Q: A tryptophan on one of the target's helices lies against this nanobody. The target is a ubiquinone biosynthesis O-methyltransferase from Bacteroidia.

Target sequence: MQKRHTDRKQYFTELAQTCEKYFLPFIENYIQVTPELNVLEIGCGEGGNLLPFSKRGCKVTGIDISAIRIDEAKQFFQEEGVSGNFLCQDIFTVEVNDKFDIIIIHDVIEHVMRKKELLTIAATSSNDNGLIYVGFPPWQMPFGGHQQICNNRILSSLPFIHLLPKKAYKKFLVNVGENWRTVSELVEIKECRITIEHLKKLVKELNLTQIDERYYFINPHYESKFGLKPRKTISFFSAIPFLRNFFTTSYFTILKNKNSDQ

Starting nanobody: QVQLVESGGGMVQPGGSLRLSCAASGFTSDYFFESWVRRAPGKGPEWVSVISSYNGTTSYADSVEGRFTISRDNAKNTLYLQMNSLKPEDTALYYCARREYYPGYSYEYWGQGTQVTVSS

Predicted starting complex, target first:
């Protein structure tokens, strides 16, 4: 039975716990998380990923386009007795004048069309030796296309159908009798797709250095959501370009600027 | 607790206009689609319009295109349907629906509906 996303505080707590257990230690391999470190999350929602940093005395800033999610973030941080600066803004139109030691982009890049611009904003907002943490589900994961929403019961249970070329995919959905609403949604989601190789290409184009990465076969968030223990993708499969996307439900990486552009 | 609440329905003469609202509360995702769905007497559901949270893209059923406009006020977390040039065949119970997308799964939510009646 799936856990419902009906308790906003519970979701905030789940994200904070997952970050504390998996994401913060990953980042700490490359920077000591100490008081007064300046931390930004792009697409922060209710601020769950920022809570562990704020509890360690970091100066945290969260940006999200959702006014209600930002209001909840302010409320939850107040309830936790910690400080945070939360802005209801569009990252593509806001002027980010501050510089940050850690920038978090978690489960955001797969939802925006302007992926290169997003990473550029992160790169220009980063301090000398600042780190950029990016996490996303690769497109080729079994249900990366959300086919579970389909009315056709066999189709809704079938992994990987979202990998068809766009025109064939759209035609297939129509031919099996899916309504125009569902077809429209699934096609738009496909347009926002990202793979590990796509991210690595953007990193190269922006002259960023990729200093570490983690491939999870079972997403760390599934532990708090579904009770499933996180599992890293087997090293052999994670080493093979393109193929690794099929064995990865979540991919995490730490980036930084090259020294000449700080 | 997540909730969708429709309002703005009523009786209107053919050629008239109405504006429906759907207030959303309790939702945790920024990545969703919101829709208007109608159910006329004795008929199954008909998807009227959809709006994307990803880029604001809108789509319409052929039967309403050019007459209905879907929009969203992100600050109020409220979905709208402006219905112009109303016809008797637009008489229906109008629901808002929201489908939220997460890595590897999704959820769909429905409101209670608001009645629109178009008659002389």
């Amino acid at each position: 039975m799936q856990k419902r996303h009906t308790d906003r505080k519970q979701y905030f707590t789940e994200l904070a716990q997952t970050c504390e257990k998996y994401f913060l230690p990953f980042i700490e391999n490359y920077i000591q998380v100490t008081p007064e470190l300046n931390v930004l999350e792009i697409g922060c929602g209710e601020g769950g990923n920022l809570l562990p940093f704020s509890k360690r005395g970091c100066k945290v800033t969260g940006i999200d386009i959702s006014a209600i999610r930002i209001d909840e973030a302010k409320q939850f941080f107040q309830e936790e007795g910690v400080s945070g600066n939360f802005l209801c803004q569009d990252i593509f139109t806001v002027e980010v004048n501050d510089k940050f030691d850690i920038i978090i982009i978690h489960d955001v890049i797969e939802h925006v069309m302007r992926k290169k611009e997003l990473l550029t904003i992160a790169a220009t907002s980063s301090n000398d030796n600042g780190l950029i943490y990016v996490g996303f589900p690769p497109w080729q994961m079994p249900f990366g296309g959300h086919q579970q929403i389909c009315n056709n019961r066999i189709l809704s249970s079938l992994p990987f159908i979202h990998l068809l070329p766009k025109k064939a995919y759209k035609k297939f959905l129509v031919n099996v009798g899916e309504n125009w609403r569902t077809v429209s949604e699934l096609v738009e989601i496909k347009e926002c797709r990202i793979t590990i190789e796509h991210l690595k290409k953007l990193v190269k184009e922006l002259n960023l250095t990729q200093i570490d990465e983690r491939y999870y076969f079972i997403n760390p968030h599934y532990e708090s959501k579904f009770g499933l223990k996180p599992r890293k993708t087997i090293s052999f499969f994670s080493a093979i370009p393109f193929l690794r996307n099929f064995f990865t439900t979540s991919y995490f990486t730490i980036l930084k600027n090259k020294n000449s552009d700080q | 607790q997540v909730q969708l609440v429709e309002s703005g329905g009523g009786m209107v003469q053919p050629g008239g206009s109405l504006r429906l609202s759907c207030a959303a509360s309790g939702f945790t995702s920024d990545y969703f689609f919101e829709s208007w769905v109608r159910r006329a007497p004795g008929k199954g559901p008909e998807w009227v319009s959809v709006i994307s949270s990803y880029n604001g893209t809108t789509s319409y059923a052929d039967s309403v295109e050019g007459r209905f406009t879907i929009s969203r006020d992100n600050a109020k977390n409220t979905l709208y349907l402006q219905m112009n040039s109303l016809k008797p065949e637009d008489t229906a119970l109008y629901y808002c629906a929201r489908r939220e997308y997460y890595p590897g799964y999704s959820y769909e939510y429905w409101g209670q509906g608001t009645q629109v009646t178009v008659s002389s």

How do the two meet?

A: The structures and outcomes here are all computed predictions, not measurements. Numbering runs sequentially along each chain, without an antibody scheme. That tryptophan, Trp180, meets the binder's framework and CDR2. Nearby, target Arg181 and Glu185 form salt bridges with CDR3, while CDR1 reaches target Arg69 and His111.

Q: What happens in the first step, with binder Val50 to Thr and Ser59 to Leu in CDR2?

A: Predicted affinity falls sharply. Both original residues rest against target Trp180, and the variant cannot be placed reliably. Added polarity at 50 or bulk at 59 may disturb that fit, but their effects cannot be separated. The start remains the running best.

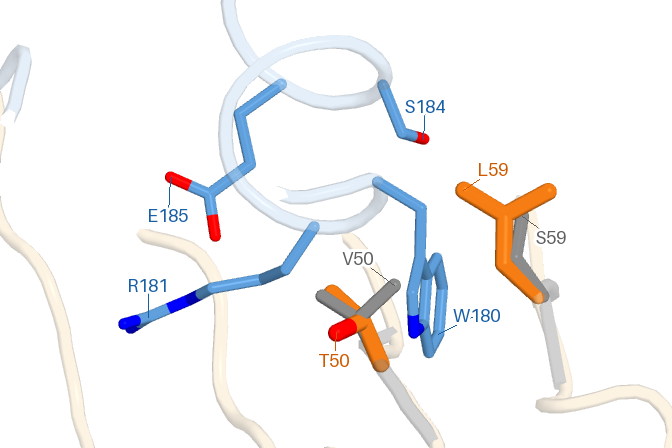
Val50 to Thr and Ser59 to Leu are overlaid on the earlier pose near target Trp180, with old side chains gray, new ones orange and target residues blue. Each close-up shows one of several predicted models, with close polar atoms joined by dashes; some don't hold up in repeat predictions, and the text doesn't count them.

Q: And Tyr31 to Asn, in CDR1?

A: Predicted affinity holds about level, and the mutation is not kept. Asparagine lies against target His111 as tyrosine does and adds a hydrogen bond to it. The loss of hydrogen bonds from binder Ser35 and Tyr105 may offset that gain.

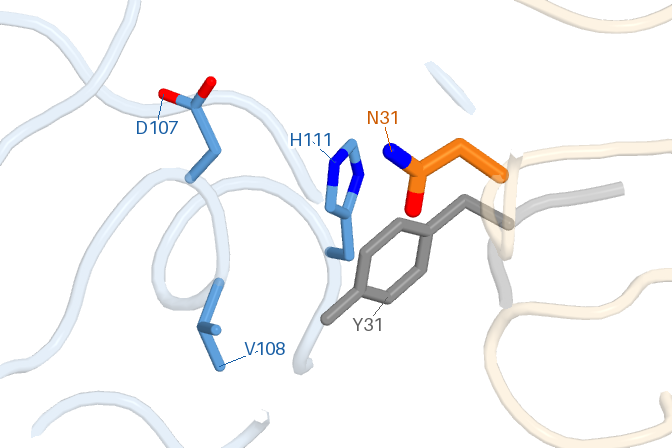
Tyr31 to Asn is shown beside target Val108 and His111.

Q: What about Tyr31 to Phe with Tyr54 to Ser, in CDR2?

A: The pair roughly ties with the start by the score and is set aside. Phe31 keeps the contact with target His111 and also reaches Ile189. Ser54 trades ring packing against that histidine for a hydrogen bond to its backbone.

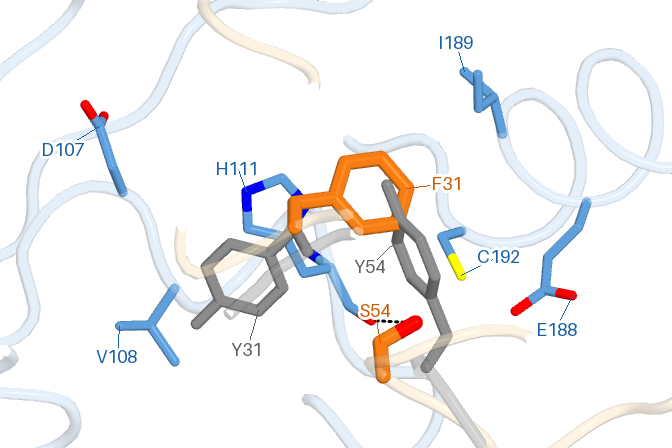
Tyr31 to Phe and Tyr54 to Ser appear with target His111, Glu188 and Ile189.

Q: How does Tyr105 to Asp, in CDR3, fare?

A: Predicted affinity rises, making this the running best. The local contacts do not explain why: tyrosine packs against target Phe226 and has a backbone hydrogen bond to His146, whereas aspartate only grazes His146. The benefit may arise elsewhere, as binder Asn55 gains packing and a hydrogen bond with target Met113.

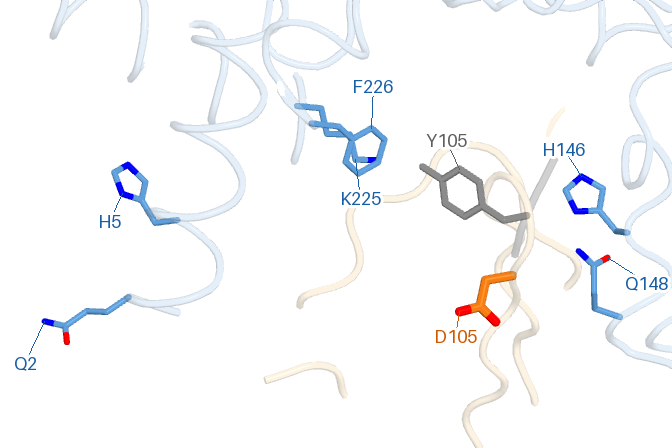
Tyr105 to Asp is drawn with target Gln2, His146 and Phe226.

Q: With Asp105 carried forward, what does Tyr54 to Ser do alone?

A: It is predicted to destabilize the complex, so Tyr54 stays. The ring now covers target His111 and Val112, and serine's hydrogen bond to target Glu188 seems a poor substitute. The earlier tie involves both Phe31 and a different background, either of which could mask the cost.

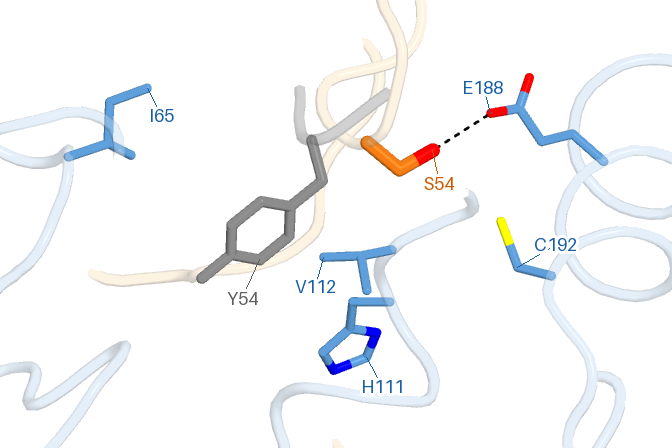
Tyr54 to Ser is shown among target His111, Val112 and Glu188.

Q: What follows from Arg99 to His, in CDR3?

A: The variant is far inferior by the score. Despite lying near the like charge of target Arg181, binder Arg99 forms a salt bridge with target Glu185, hydrogen-bonds to Thr182 and leans on Ile149. Histidine, shorter and mostly neutral, probably cannot do the same, and no dependable pose emerges.

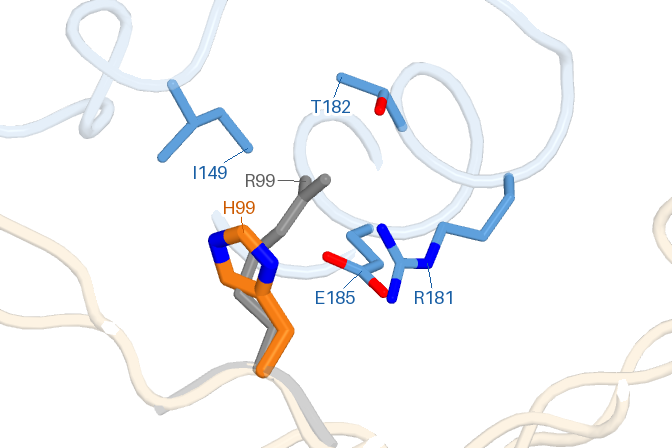
Arg99 to His is overlaid on the earlier pose near target Thr182 and Glu185.

Q: And Tyr102 to Ser, in the same loop?

A: Predicted affinity hardly moves, and the running best stands. A backbone hydrogen bond to target His146 fades to a glancing contact, suggesting that neither this bond nor the ring contributes much.

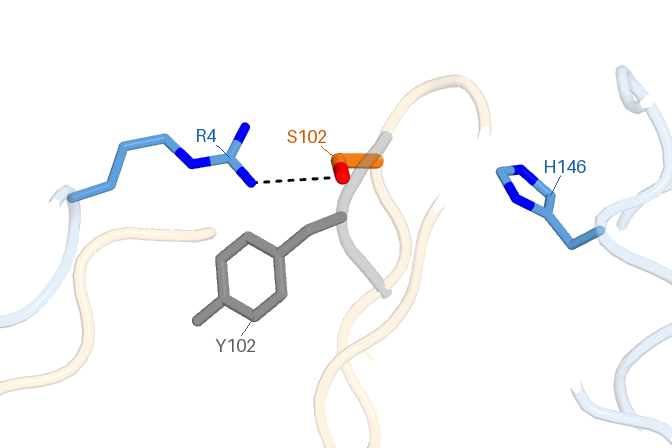
Tyr102 to Ser appears with target Arg4 and His146.

Q: What about Thr57 to Lys in CDR2, together with Arg99 to Trp?

A: Predicted affinity falls steeply, and neither is kept. Thr57 only brushes target Met113 and Glu188, while tryptophan cannot reproduce Arg99's salt bridge to target Glu185. That loss is a plausible cause, but the variant's placement is uncertain and the lysine may contribute.

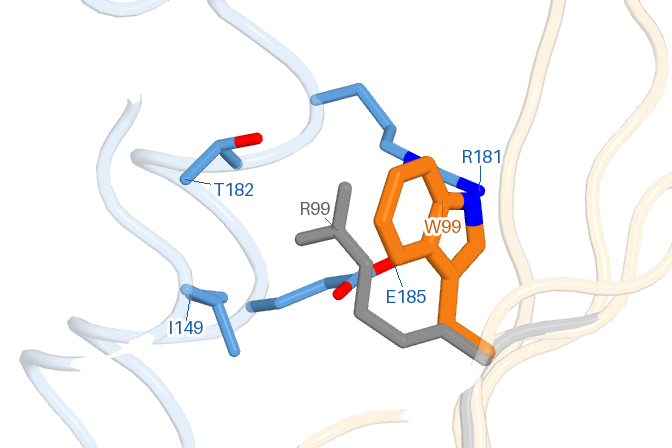
Arg99 to Trp is overlaid on the earlier pose near target Ile149, Arg181 and Glu185.

Q: How does the step with Asp30 to Ser in CDR1 and Tyr101 to Leu in CDR3 turn out?

A: It is far superior by the score and becomes the running best. Asp30 has a salt bridge with target Arg69 but sits near negatively charged Asp64. Neutral serine hydrogen-bonds to both, plausibly relieving repulsion. Leu101 retains hydrophobic contact with target Ile189 while giving up tyrosine's contacts with His146, Ile149 and Glu185. Binder Thr28 and Thr57 also gain hydrogen bonds. Neither mutation can be credited alone.

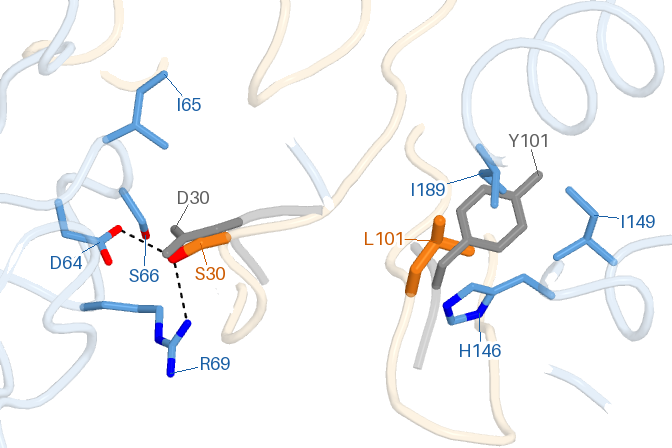
Asp30 to Ser and Tyr101 to Leu are shown with target Asp64, Arg69 and Ile189.

Q: Building on Ser30, Leu101 and Asp105, what does Thr28 to Ser do in CDR1?

A: The two are about equal by the score, so Thr28 stays. Both residues lie against target Arg8. Threonine hydrogen-bonds to the backbone of target His5, while serine instead has a backbone hydrogen bond to target Arg69.

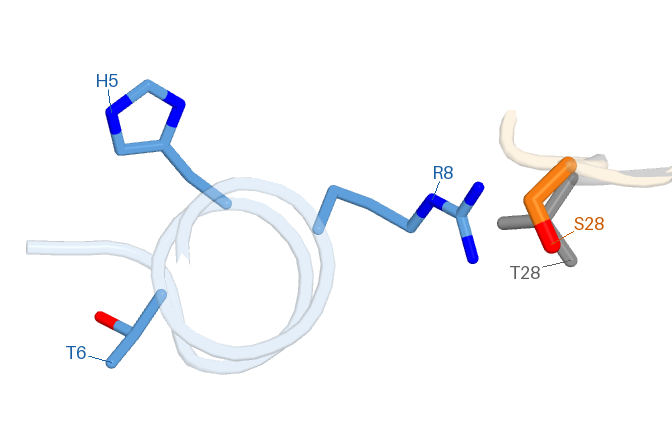
Thr28 to Ser is drawn beside target His5 and Arg8.

Q: And Val50 to Trp?

A: It is predicted to destabilize the complex greatly and is dropped. Valine touches target Trp180, and tryptophan extends that contact to Ser184, Glu185 and Glu188. Yet binder Thr28 and Ser35 lose hydrogen bonds, and Tyr54 leaves target Val112. The large ring may push the rest of the interface out of position.

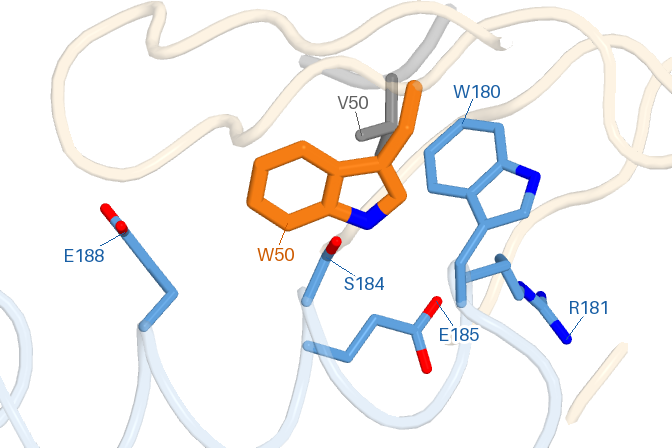
Val50 to Trp appears with target Trp180, Ser184, Glu185 and Glu188.

Q: What comes of Phe33 to Lys in CDR1, with Tyr102 to Thr?

A: Predicted affinity falls a long way, with no convincing pose for the variant. In the running best, Phe33 spreads across target Glu185, Glu188 and Ile189, and Tyr102 now rests on target His5. Lysine might seem suited to the glutamates, but losing the flat ring may cost more than charge repays. This pair does not isolate that effect.

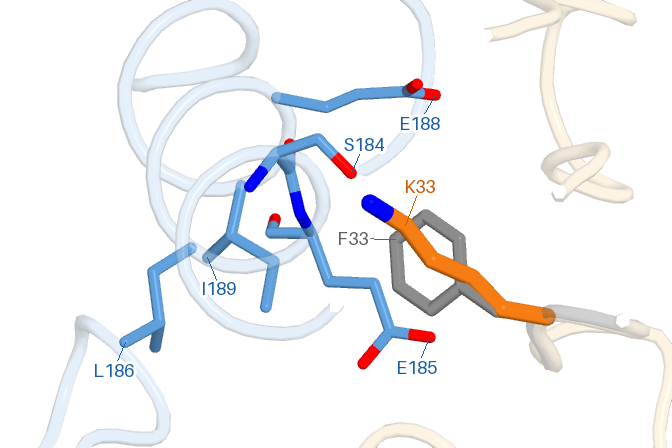
Phe33 to Lys is overlaid on the earlier pose near target Glu185, Glu188 and Ile189.

Q: What about Tyr31 to Ser with Tyr107 to Arg, in CDR3?

A: By the score, this is far inferior to the running best. Ser31 still touches target His111 and adds a hydrogen bond. Tyr107 packs against target Met1 and bonds to the backbone of Gln2, whereas arginine finds no lasting partner. Since position 31 tolerates asparagine, Arg107 is the likelier cause, though unproven.

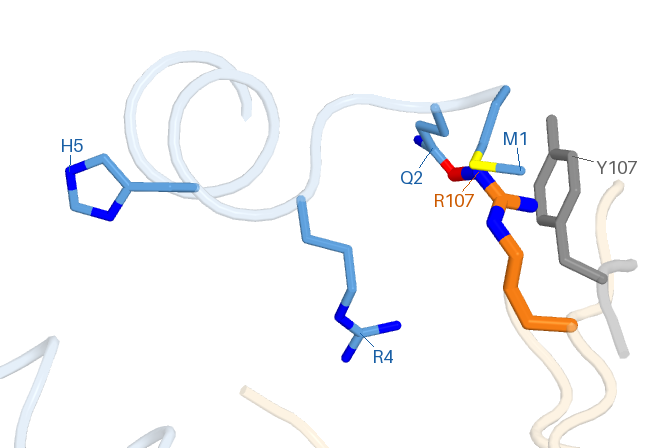
Tyr107 to Arg is shown near target Met1 and Gln2.

Q: How does Tyr102 to Met compare?

A: Predicted affinity is essentially unchanged, and tyrosine stays. Methionine gives up the packing against target His5 and merely skims His146, again suggesting a permissive position.

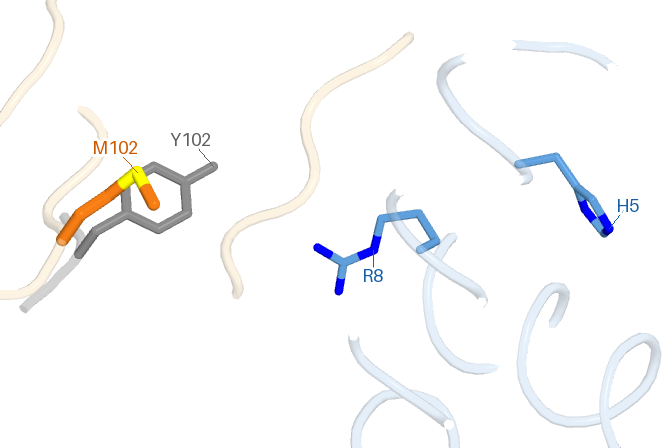
Tyr102 to Met appears beside target His5 and Arg8.

Q: And Ser53 to Asp, in CDR2?

A: Predicted affinity falls, so serine is retained. Either residue makes only faint contact with target Ile65, but binder Ser30 loses its hydrogen bond to target Asp64. A carboxylate may be unwelcome beside a hydrophobic residue with an acidic neighbor.

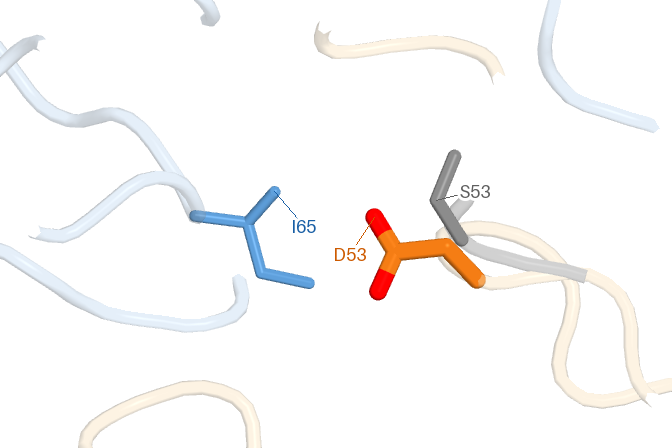
Ser53 to Asp is drawn with target Ile65.

Q: What does Thr28 to Val do?

A: It comes out about even by the score and is not adopted. Valine lacks the hydroxyl for bonding to target His5, but keeps Arg8, reaches Ile68 and makes a backbone hydrogen bond to Arg69. Binder Tyr107 loses its contacts with target Met1 and Gln2, so those may not be indispensable.

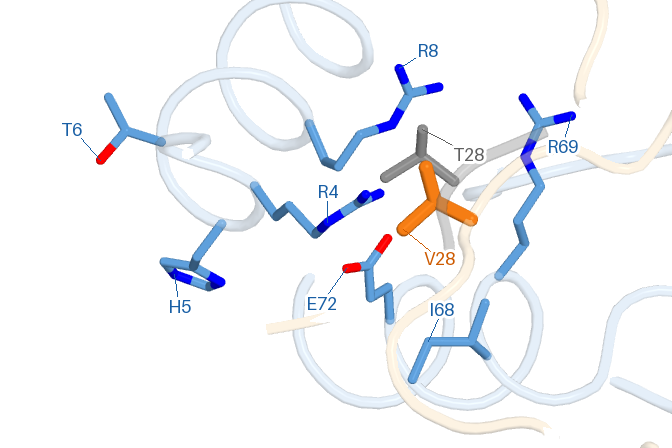
Thr28 to Val is shown among target His5, Arg8, Ile68 and Arg69.

Q: What about Phe33 to Tyr with Asn55 to Gly, in CDR2?

A: Together they are predicted to destabilize the complex. Tyr33 preserves phenylalanine's packing and adds a hydrogen bond to the backbone of target Glu185. Glycine, however, forfeits asparagine's bonds to target Glu188 and the backbones of His111 and Met113, along with packing against Val112 and Met113. That loss is the likelier explanation, although the new hydroxyl could share responsibility.

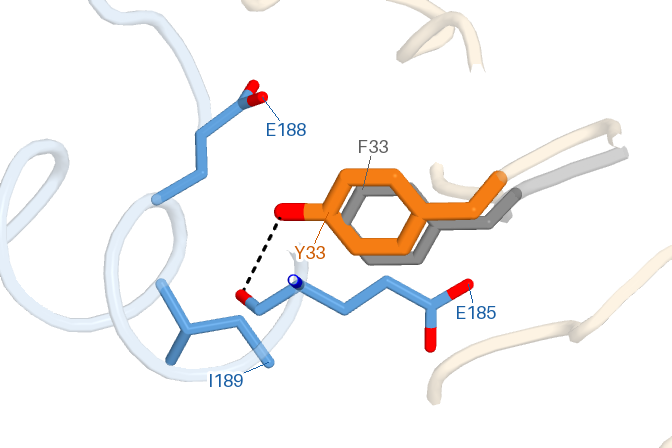
Phe33 to Tyr appears with target Glu185, Glu188 and Ile189.

Q: Which design is best overall?

A: The one carrying Asp30 to Ser, Tyr101 to Leu and Tyr105 to Asp. It is far superior to the start by the score, and its interface is predicted with moderate confidence.

Its sequence: QVQLVESGGGMVQPGGSLRLSCAASGFTSSYFFESWVRRAPGKGPEWVSVISSYNGTTSYADSVEGRFTISRDNAKNTLYLQMNSLKPEDTALYYCARRELYPGDSYEYWGQGTQVTVSS

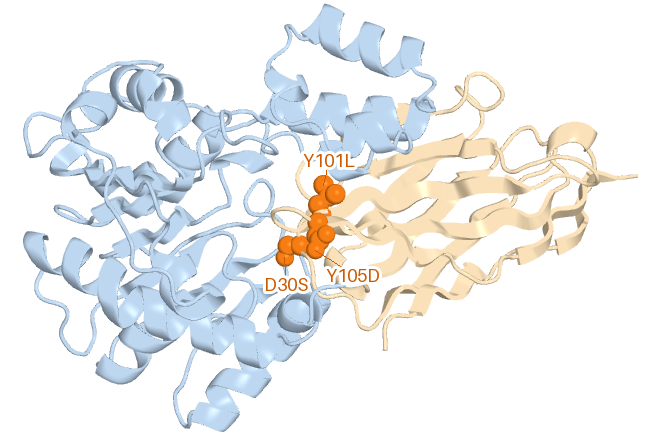
The whole final complex shows the target in pale blue and the binder in pale orange, with side chains that differ from the start as orange spheres.

Q: What does this target want from a binder?

A: Along the target helix from Trp180 to Ile189, the predictions favor a binder with compact, hydrophobic Val50, an aromatic ring at 33 and the long, positive Arg99. Binder Trp47 and Glu108 add packing and a salt bridge there, though neither is varied. Around target His111 to Met113, they favor the binder's Tyr54 ring and hydrogen-bonding Asn55.

They also favor small, neutral Ser30 together with Leu101, aspartate over tyrosine at 105 and, tentatively, keeping Tyr107. Binder positions 28, 31 and 102 accept several side chains without predicted gain. The changes to avoid are great bulk at 50, an acid at 53, serine alone at 54 and loss of Arg99, and probably also lysine at 33, glycine at 55 and arginine at 107.